Antibody substitutions against a carrier domain-containing protein

The target is a carrier domain-containing protein from the PVC group: MDENIEQQIKEMIVERLFLKIKPQDMENDKGLIDVYGIDSFNIMEIVVGLEELYGITIKPGEFKLSNFKTVGTIAEFVRSKKK

The starting antibody Fv, numbered sequentially along each chain: VH: QVQLQQSGAELVKPGASVKLSCKASGYSFTLDLIYWVKQRPGQGLEWIGEIWVLRDATNFNEKFKSKATLTVDKSSSTAYMQLSSLTSEDSAVYYCTRGIIFAYWGQGTLVTVSA VL: DIQMTQSPASLSVSVGETVTITCRASENIKDELAWYQQKQGKSPQLLVYAADILADGVPSRFSGSGSGTQYSLKINSLQSEDFGSYYCQHDYTEPVTFGGGTKLEIK

Predicted complex (target, then binder):
């Protein structure tokens, strides 16, 4: 369940942004912007996708690069919101 | 061609209010996060606050919470900042910028508060 | 609030020299630091984010480094177009704060 959050996030990102990589080929610790070339505009698509996928509410003060830099940091953020 | 086009310079009297605009083009405005930044002449930069367009949700620097009001008009892709009860301390250039990293900035709007 | 102390406040240098500008945070900001260049009469432009990641289109003579509370921007082989003001900024906690700036002038 919670062990699969990283994989769910990868699948959502690839699908939502129409990326040409497979979710399994995304690494948890690689930068979404600087390694995977995800446009900084598209981080906001990821934010909306997380709200939809996990039923969480993300507030403006939470839009920090430290939360959304990698799949790993997104997963940590999601886990913190679900507690 | 992401662009943020800000409204023109303002010369206003103390005690008045002013409403500054920041028009976005070249991308989808509806999901965006718009920040406002103040720069007094010859001085550094101060963060005022931010607005998430999709939720019409704001977050402010406590210093500016009673000074600034942030709104958006999704149909015109325009963010607004109203500054109230103006004093000489409010004379500055005001910038809008967007996104989680501040890669794109408006050109700035000069506000001069003079008796 | 996290205070960002930037030094030096101004610097007069020649083209071709190497420049280092420093920024100290009053507490650990965990690499959530950006550097901006601002030319006279223009808006700021992003150079570096996340302490050491170069923004798109920024020349490789610029580099960021540091961790914890101590960060630096280095400009190798300074070019005439590099003079202007430089600001650091953290986005670790709110409020977001900027350093006081470093004015880089050509000698």
């Amino acid at each position: 369940m919670d062990e699969n959050i990283e994989q769910q996030i990868k699948e959502m990102i690839v699908e939502r942004l129409f990326l040409k990589i497979k979710p399994q080929d995304m690494e948890n610790d690689k930068g979404l912007i600087d390694v995977y070339g995800i446009d900084s505009f598209n981080i906001m698509e990821i934010v909306v996708g997380l709200e939809e996928l996990y039923g969480i509410t993300i507030k403006p003060g939470e839009f920090k690069l430290s939360n959304f830099k990698t799949v790993g940091t997104i997963a940590e953020f999601v886990r913190s919101k679900k507690k | 061609q992401v662009q943020l086009q800000q409204s023109g310079a303002e010369l206003v009297k103390p005690g008045a209010s002013v409403k500054l605009s920041c028009k976005a083009s070249g991308y989808s405005f509806t999901l965006d996060l718009i920040y406002w930044v103040k720069q007094r002449p010859g001085q550094g930069l101060e963060w005022i606050g931010e607005i998430w367009v999709l939720r019409d949700a704001t977050n402010f620097n406590e210093k500016f919470k009673s000074k600034a009001t942030l709104t958006v008009d999704k149909s015109s892709s325009t963010a607004y900042m109203q500054l109230s009860s103006l004093t000489s301390e409010d004379s500055a250039v005001y910038y809008c910028t967007r996104g989680i990293i501040f890669a794109y900035w408006g050109q700035g709007t000069l506000v001069t508060v003079s008796a | 609030d996290i205070q960002m102390t930037q030094s030096p406040a101004s610097l007069s240098v020649s083209v071709g020299e190497t420049v280092t500008i420093t920024c100290r945070a009053s507490e650990n900001i965990k690499d959530e630091l950006a550097w901006y260049q601002q030319k006279q009469g223009k808006s700021p432009q992003l150079l570096v984010y996340a302490a050491d990641i170069l923004a798109d289109g920024v020349p490789s003579r610029f580099s960021g480094s540091g961790s914890g509370t101590q960060y630096s921007l280095k400009i190798n082989s300074l070019q005439s177009e590099d003079f202007g003001s430089y600001y650091c900024q953290h986005d670790y906690t709110e409020p977001v704060t900027f350093g006081g700036g470093t004015k880089l002038e050509i000698k």

Every structure and effect here is computed by a prediction model rather than measured.

What happens with heavy A57T and light V96I? Predicted binding is stronger, and this variant becomes the baseline. Heavy T57 in CDR-H2 rests against target P60, as the alanine did. Light I96 in CDR-L3 loses the valine's faint touch on target K64, and heavy E50 loses its hydrogen bond to the backbone of target G61. These contacts do not explain the gain.

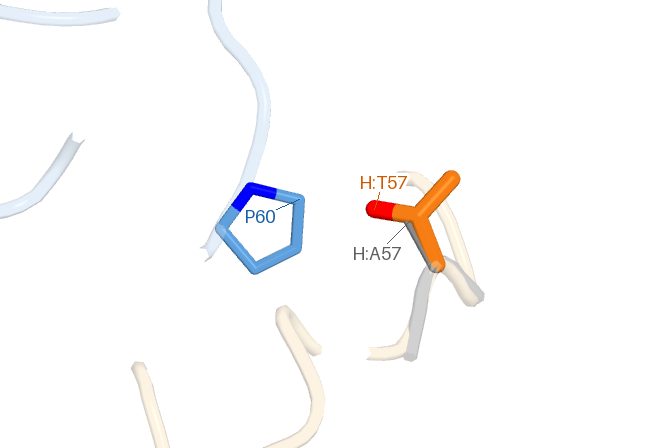
Heavy A57T beside target P60, with the old side chain gray, the new one orange and target residues blue. These views use one predicted model apiece and draw its polar contacts as dashes; the description keeps to bonds found in a majority of the models.

How do heavy N59V, heavy R98L and light D91G fare? The modelled interaction gets weaker, so the baseline stays. Heavy position 59 shifts from target G61 to P60, and the leucine at the base of CDR-H3 only grazes target F41, which the arginine lay against. Glycine cannot keep light D91's salt bridge to target K64. These losses plausibly outweigh new contacts elsewhere, including a hydrogen bond from heavy Y104 to target D39.

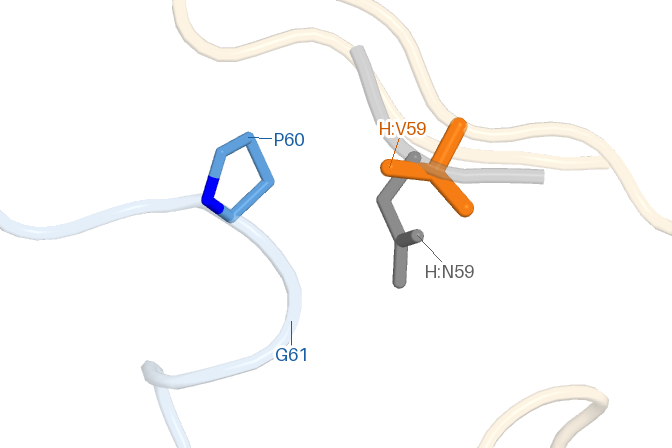
Heavy N59V with target P60 and G61.

What about heavy Y27H with heavy L54T? The pair is expected to hurt and is dropped. In CDR-H1, histidine still meets target F41, while position 54 in CDR-H2 stays at the fringe of target V48. Heavy I100 also loses target L65. Both new side chains are smaller and more polar, which may suit these hydrophobic neighbors less well.

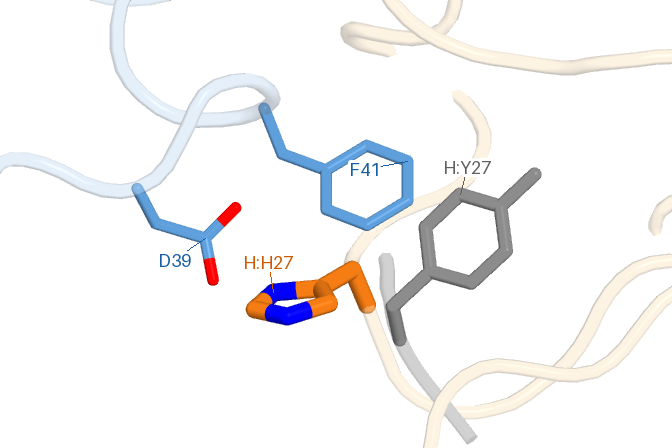
Heavy Y27H with target D39 and F41.

Next, what do heavy I100R, light D91P and light Y92F do? The modelled interface deteriorates sharply, and the variant is discarded. No reliable bound arrangement emerges, so only the old contacts can guide an explanation. Heavy I100 in CDR-H3 sits among target I43, F63, K64, L65 and F68, a mostly hydrophobic site likely to be unfriendly to arginine. Proline removes light D91's charge partner for target K64 and may distort CDR-L3, whereas light Y92 only skims that lysine.

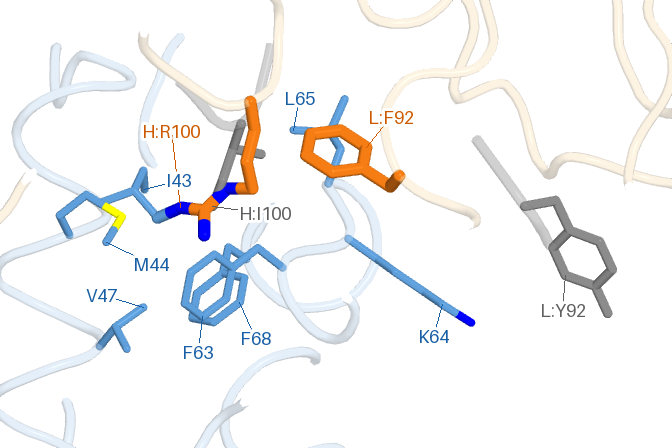
Heavy I100R and light Y92F with target I43, M44, V47, F63, K64, L65 and F68.

What is the effect of light I53L and light E94D? They are predicted to be helpful, and both are carried forward. Light L53 in CDR-L2 keeps the contact with target D34. In CDR-L3, the glutamate only brushed target G61 and K64, but the shorter aspartate forms a salt bridge with K64. Light E32 also pairs with target K69. Better charge pairing is a likely reason for the gain, even though heavy I101 slips off target L65.

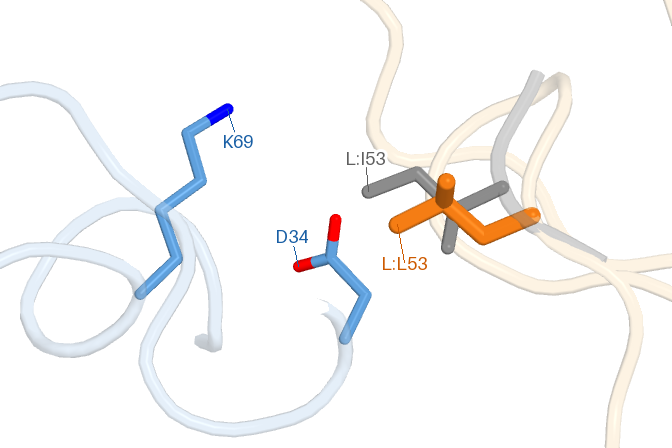
Light I53L with target D34 and K69.

Where do heavy S28T, heavy L31I and light Y92F lead? Predicted binding is about the same, and the baseline is unchanged. In CDR-H1, heavy T28 settles against target F41, which serine hardly reached, and heavy I31 extends the leucine's contact with target E45 to F41, M44 and V48. Light position 92 remains marginal to target K64. More contact does not necessarily mean a better prediction.

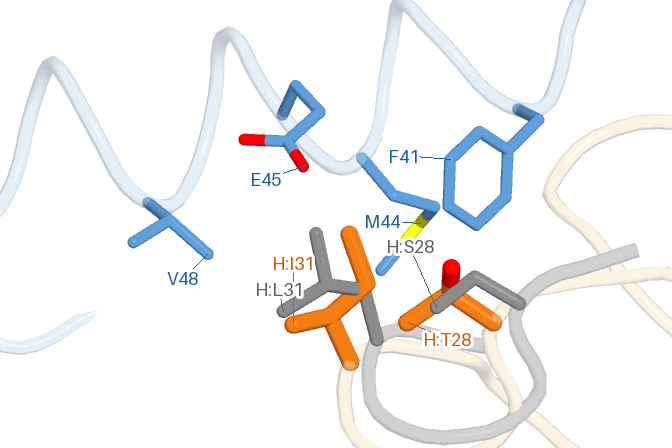
Heavy L31I and S28T with target F41, M44, E45 and V48.

And heavy L31I combined with heavy W52Y and heavy A103D? The modelled interface improves, making this the new baseline. Heavy I31 again adds target M44 and V48. In CDR-H2, tyrosine gives up the tryptophan's contacts with target M44 and V47, keeps F63, reaches P60 and hydrogen-bonds to E51. In CDR-H3, heavy D103 hydrogen-bonds to target S40, where alanine had no lasting contact. Since L31I was part of a neutral variant, the new polar contacts are the likelier cause, though neither is tested alone.

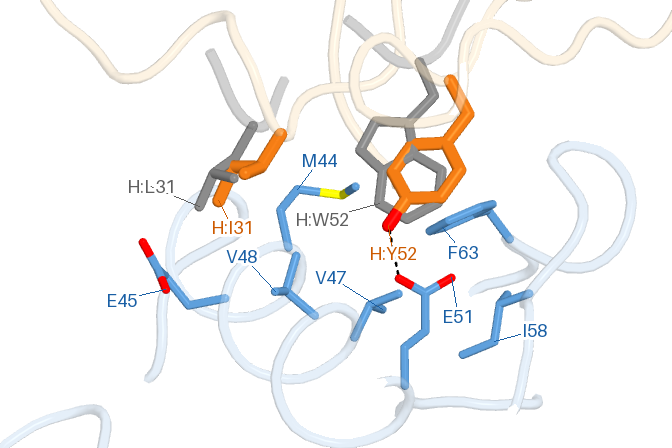
Heavy W52Y and L31I with target M44, E45, V47, V48, E51, I58 and F63.

What follows from heavy I31V and heavy D103H? Predicted binding is weaker, and neither is kept. Valine, a carbon short of isoleucine, holds target V48 but loses M44 and E45. Histidine fails to replace the aspartate's hydrogen bond to target S40. Either loss could account for the decline.

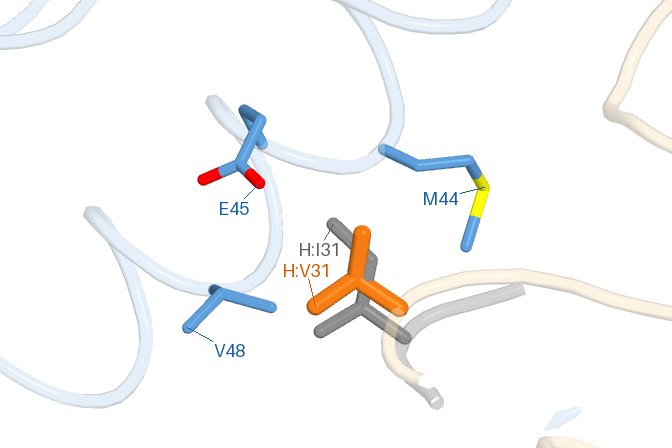
Heavy I31V with target M44, E45 and V48.

How does the design respond to heavy T58L and heavy D103I? The combination is predicted to be harmful and is set aside. Position 58 in CDR-H2 is peripheral to target P60 with either residue. The isoleucine side chain cannot hydrogen-bond to target S40, and heavy R98 loses its own bond to that serine, suggesting that D103 helps position the arginine. Heavy L33 and N59 also lose target P60 and G61, respectively.

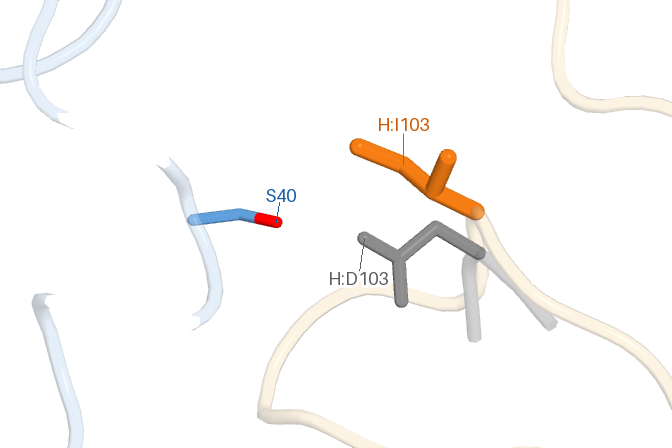
Heavy D103I with target S40.

What comes of heavy R55H and light L53I? They are predicted to be harmless but bring no gain, so the baseline stands. In CDR-H2, histidine trades the arginine's salt bridge with target E51 for a hydrogen bond and also leans on target T57, which may compensate. Light position 53 meets target D34 as either isomer, hinting that E94D mattered more in the earlier light-chain pair.

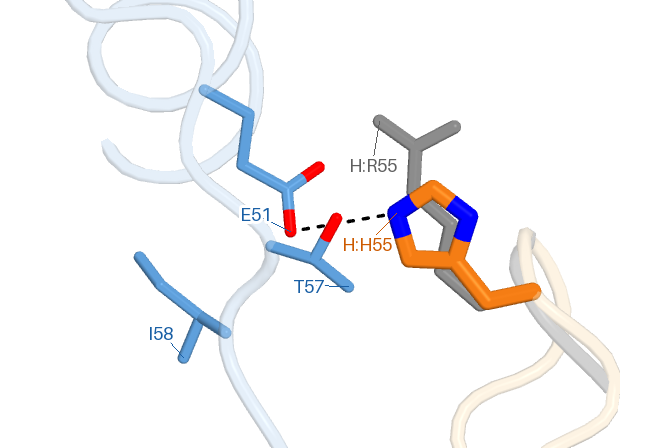
Heavy R55H with target E51, T57 and I58.

What do heavy D32F and light Y49M bring? The modelled interaction gets weaker, and both are left behind. The CDR-H1 aspartate scarcely reached target M44, while phenylalanine lies against S40, F41 and M44. However, heavy V2, L33 and L54 lose target F41, M44 and V48, respectively, so the ring may displace its neighbors. In the light framework, methionine retains little of the tyrosine's contact with target I33.

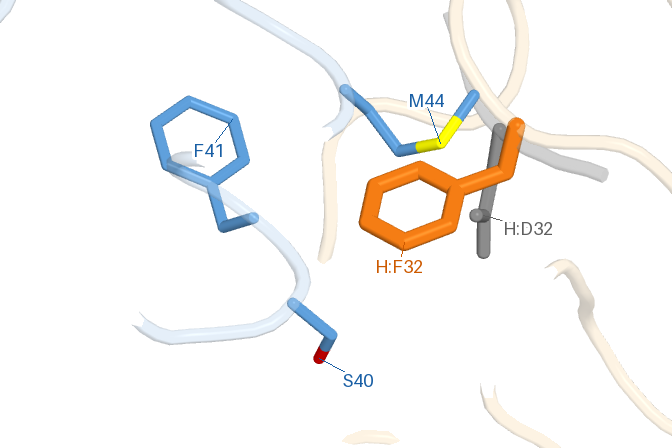
Heavy D32F with target S40, F41 and M44.

How about heavy Y27M with heavy I101V? Predicted binding is much weaker, so the baseline remains. Methionine still touches target F41, but without an aromatic ring to set against it. The shorter valine in CDR-H3 keeps target L65 and loses S40. Heavy R98's bond to target S40 and light E32's salt bridge to target K69 also disappear, so the penalty may reflect a shift across the interface.

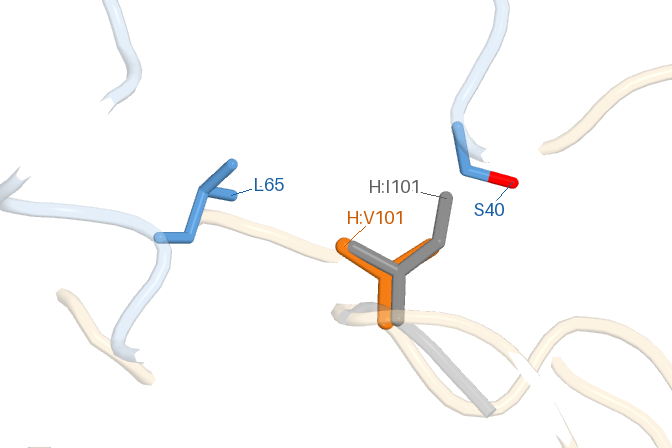
Heavy I101V with target S40 and L65.

What happens under heavy N59S, heavy D103Q and light L53A? They are expected to hurt greatly and are not adopted. Serine keeps target P60 but loses G61, and alanine is too short to reach target D34. Glutamine preserves the hydrogen bond to target S40, yet heavy R98 loses its own, so the aspartate's charge may matter too. Light E32 again parts from target K69, bonding to S66 instead.

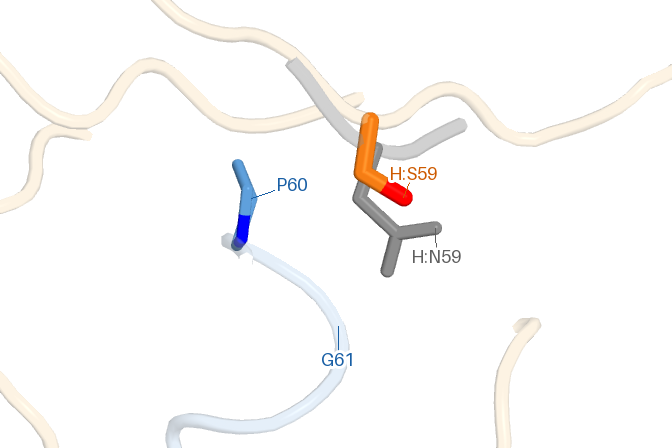
Heavy N59S with target P60 and G61.

What results from heavy R98L, heavy I100T and light E32D? The modelled interface deteriorates markedly, leaving the baseline in place. Leucine keeps target F41 but cannot hydrogen-bond to S40. Threonine loses the isoleucine's seat among target F63, L65 and F68, merely brushing S40, I43 and M44. The shorter light D32 in CDR-L1 bonds to target S66 but loses K69. As with arginine, a polar residue at heavy 100 accompanies a large drop, though other substitutions are present both times.

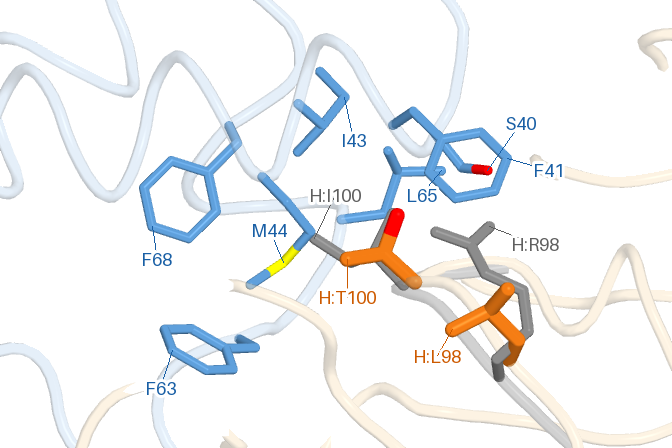
Heavy I100T and R98L with target S40, F41, I43, M44, F63, L65 and F68.

What is the effect of heavy L54Y and light D94W? The modelled interaction gets weaker, and the pair is not retained. Tyrosine keeps target V48 and adds a hydrogen bond to E52. Tryptophan abandons the salt bridge with target K64 to lie on P60 and G61, while heavy L33, T57 and N59 lose contacts there. The bulky ring may crowd out the heavy chain.

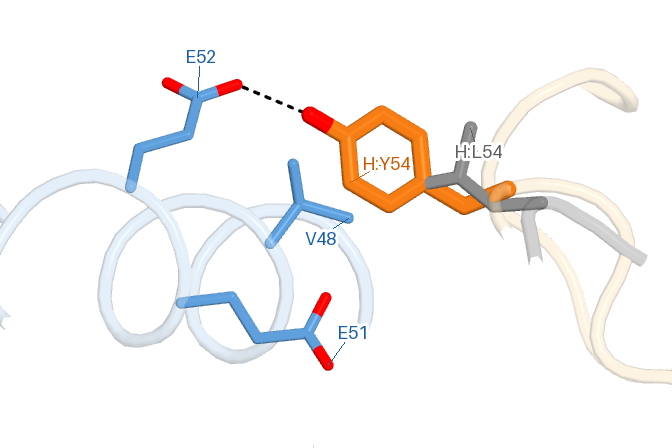
Heavy L54Y with target V48, E51 and E52.

Which design is best overall? It is the baseline carrying heavy L31I, W52Y, A57T and A103D with light I53L, E94D and V96I. Its predicted binding is much stronger than the starting design's, and its interface is modelled with confidence.

Its sequence is: VH: QVQLQQSGAELVKPGASVKLSCKASGYSFTIDLIYWVKQRPGQGLEWIGEIYVLRDTTNFNEKFKSKATLTVDKSSSTAYMQLSSLTSEDSAVYYCTRGIIFDYWGQGTLVTVSA VL: DIQMTQSPASLSVSVGETVTITCRASENIKDELAWYQQKQGKSPQLLVYAADLLADGVPSRFSGSGSGTQYSLKINSLQSEDFGSYYCQHDYTDPITFGGGTKLEIK

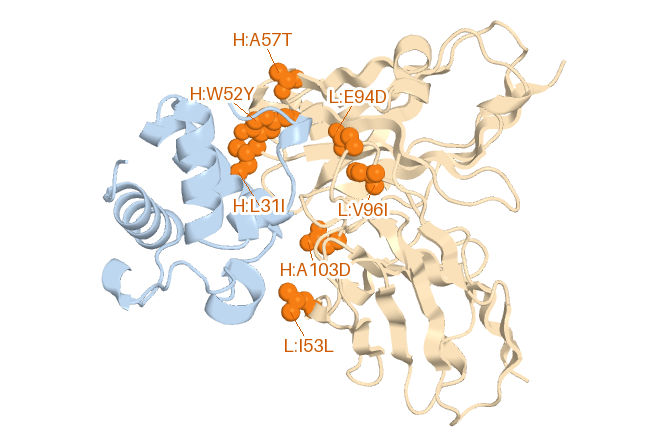
The final complex, with the target pale blue, the binder pale orange and side chains that differ from the start as orange spheres.

What does this target want from a binder? With the caution that substitutions come in groups, the predictions favor a hydrophobic center with well-placed polar partners around it. Isoleucines suit heavy 100 against target I43, F63, L65 and F68, heavy 101 against S40 and L65, and heavy 31 along M44, E45 and V48. Target F41 appears to prefer tyrosine at heavy 27, as target I33 does at light 49, where leucine or isoleucine at nearby light 53 covers target D34.

Around that center, the predictions favor light D91 and D94 for target K64, light E32 for K69, heavy R98 and D103 for S40, and heavy Y52 with arginine or histidine at heavy 55 for E51. They argue against polar residues at heavy 100, shortening the well-seated isoleucines, removing the acids that face the target's lysines, and adding bulky rings where neighboring residues already cover the surface.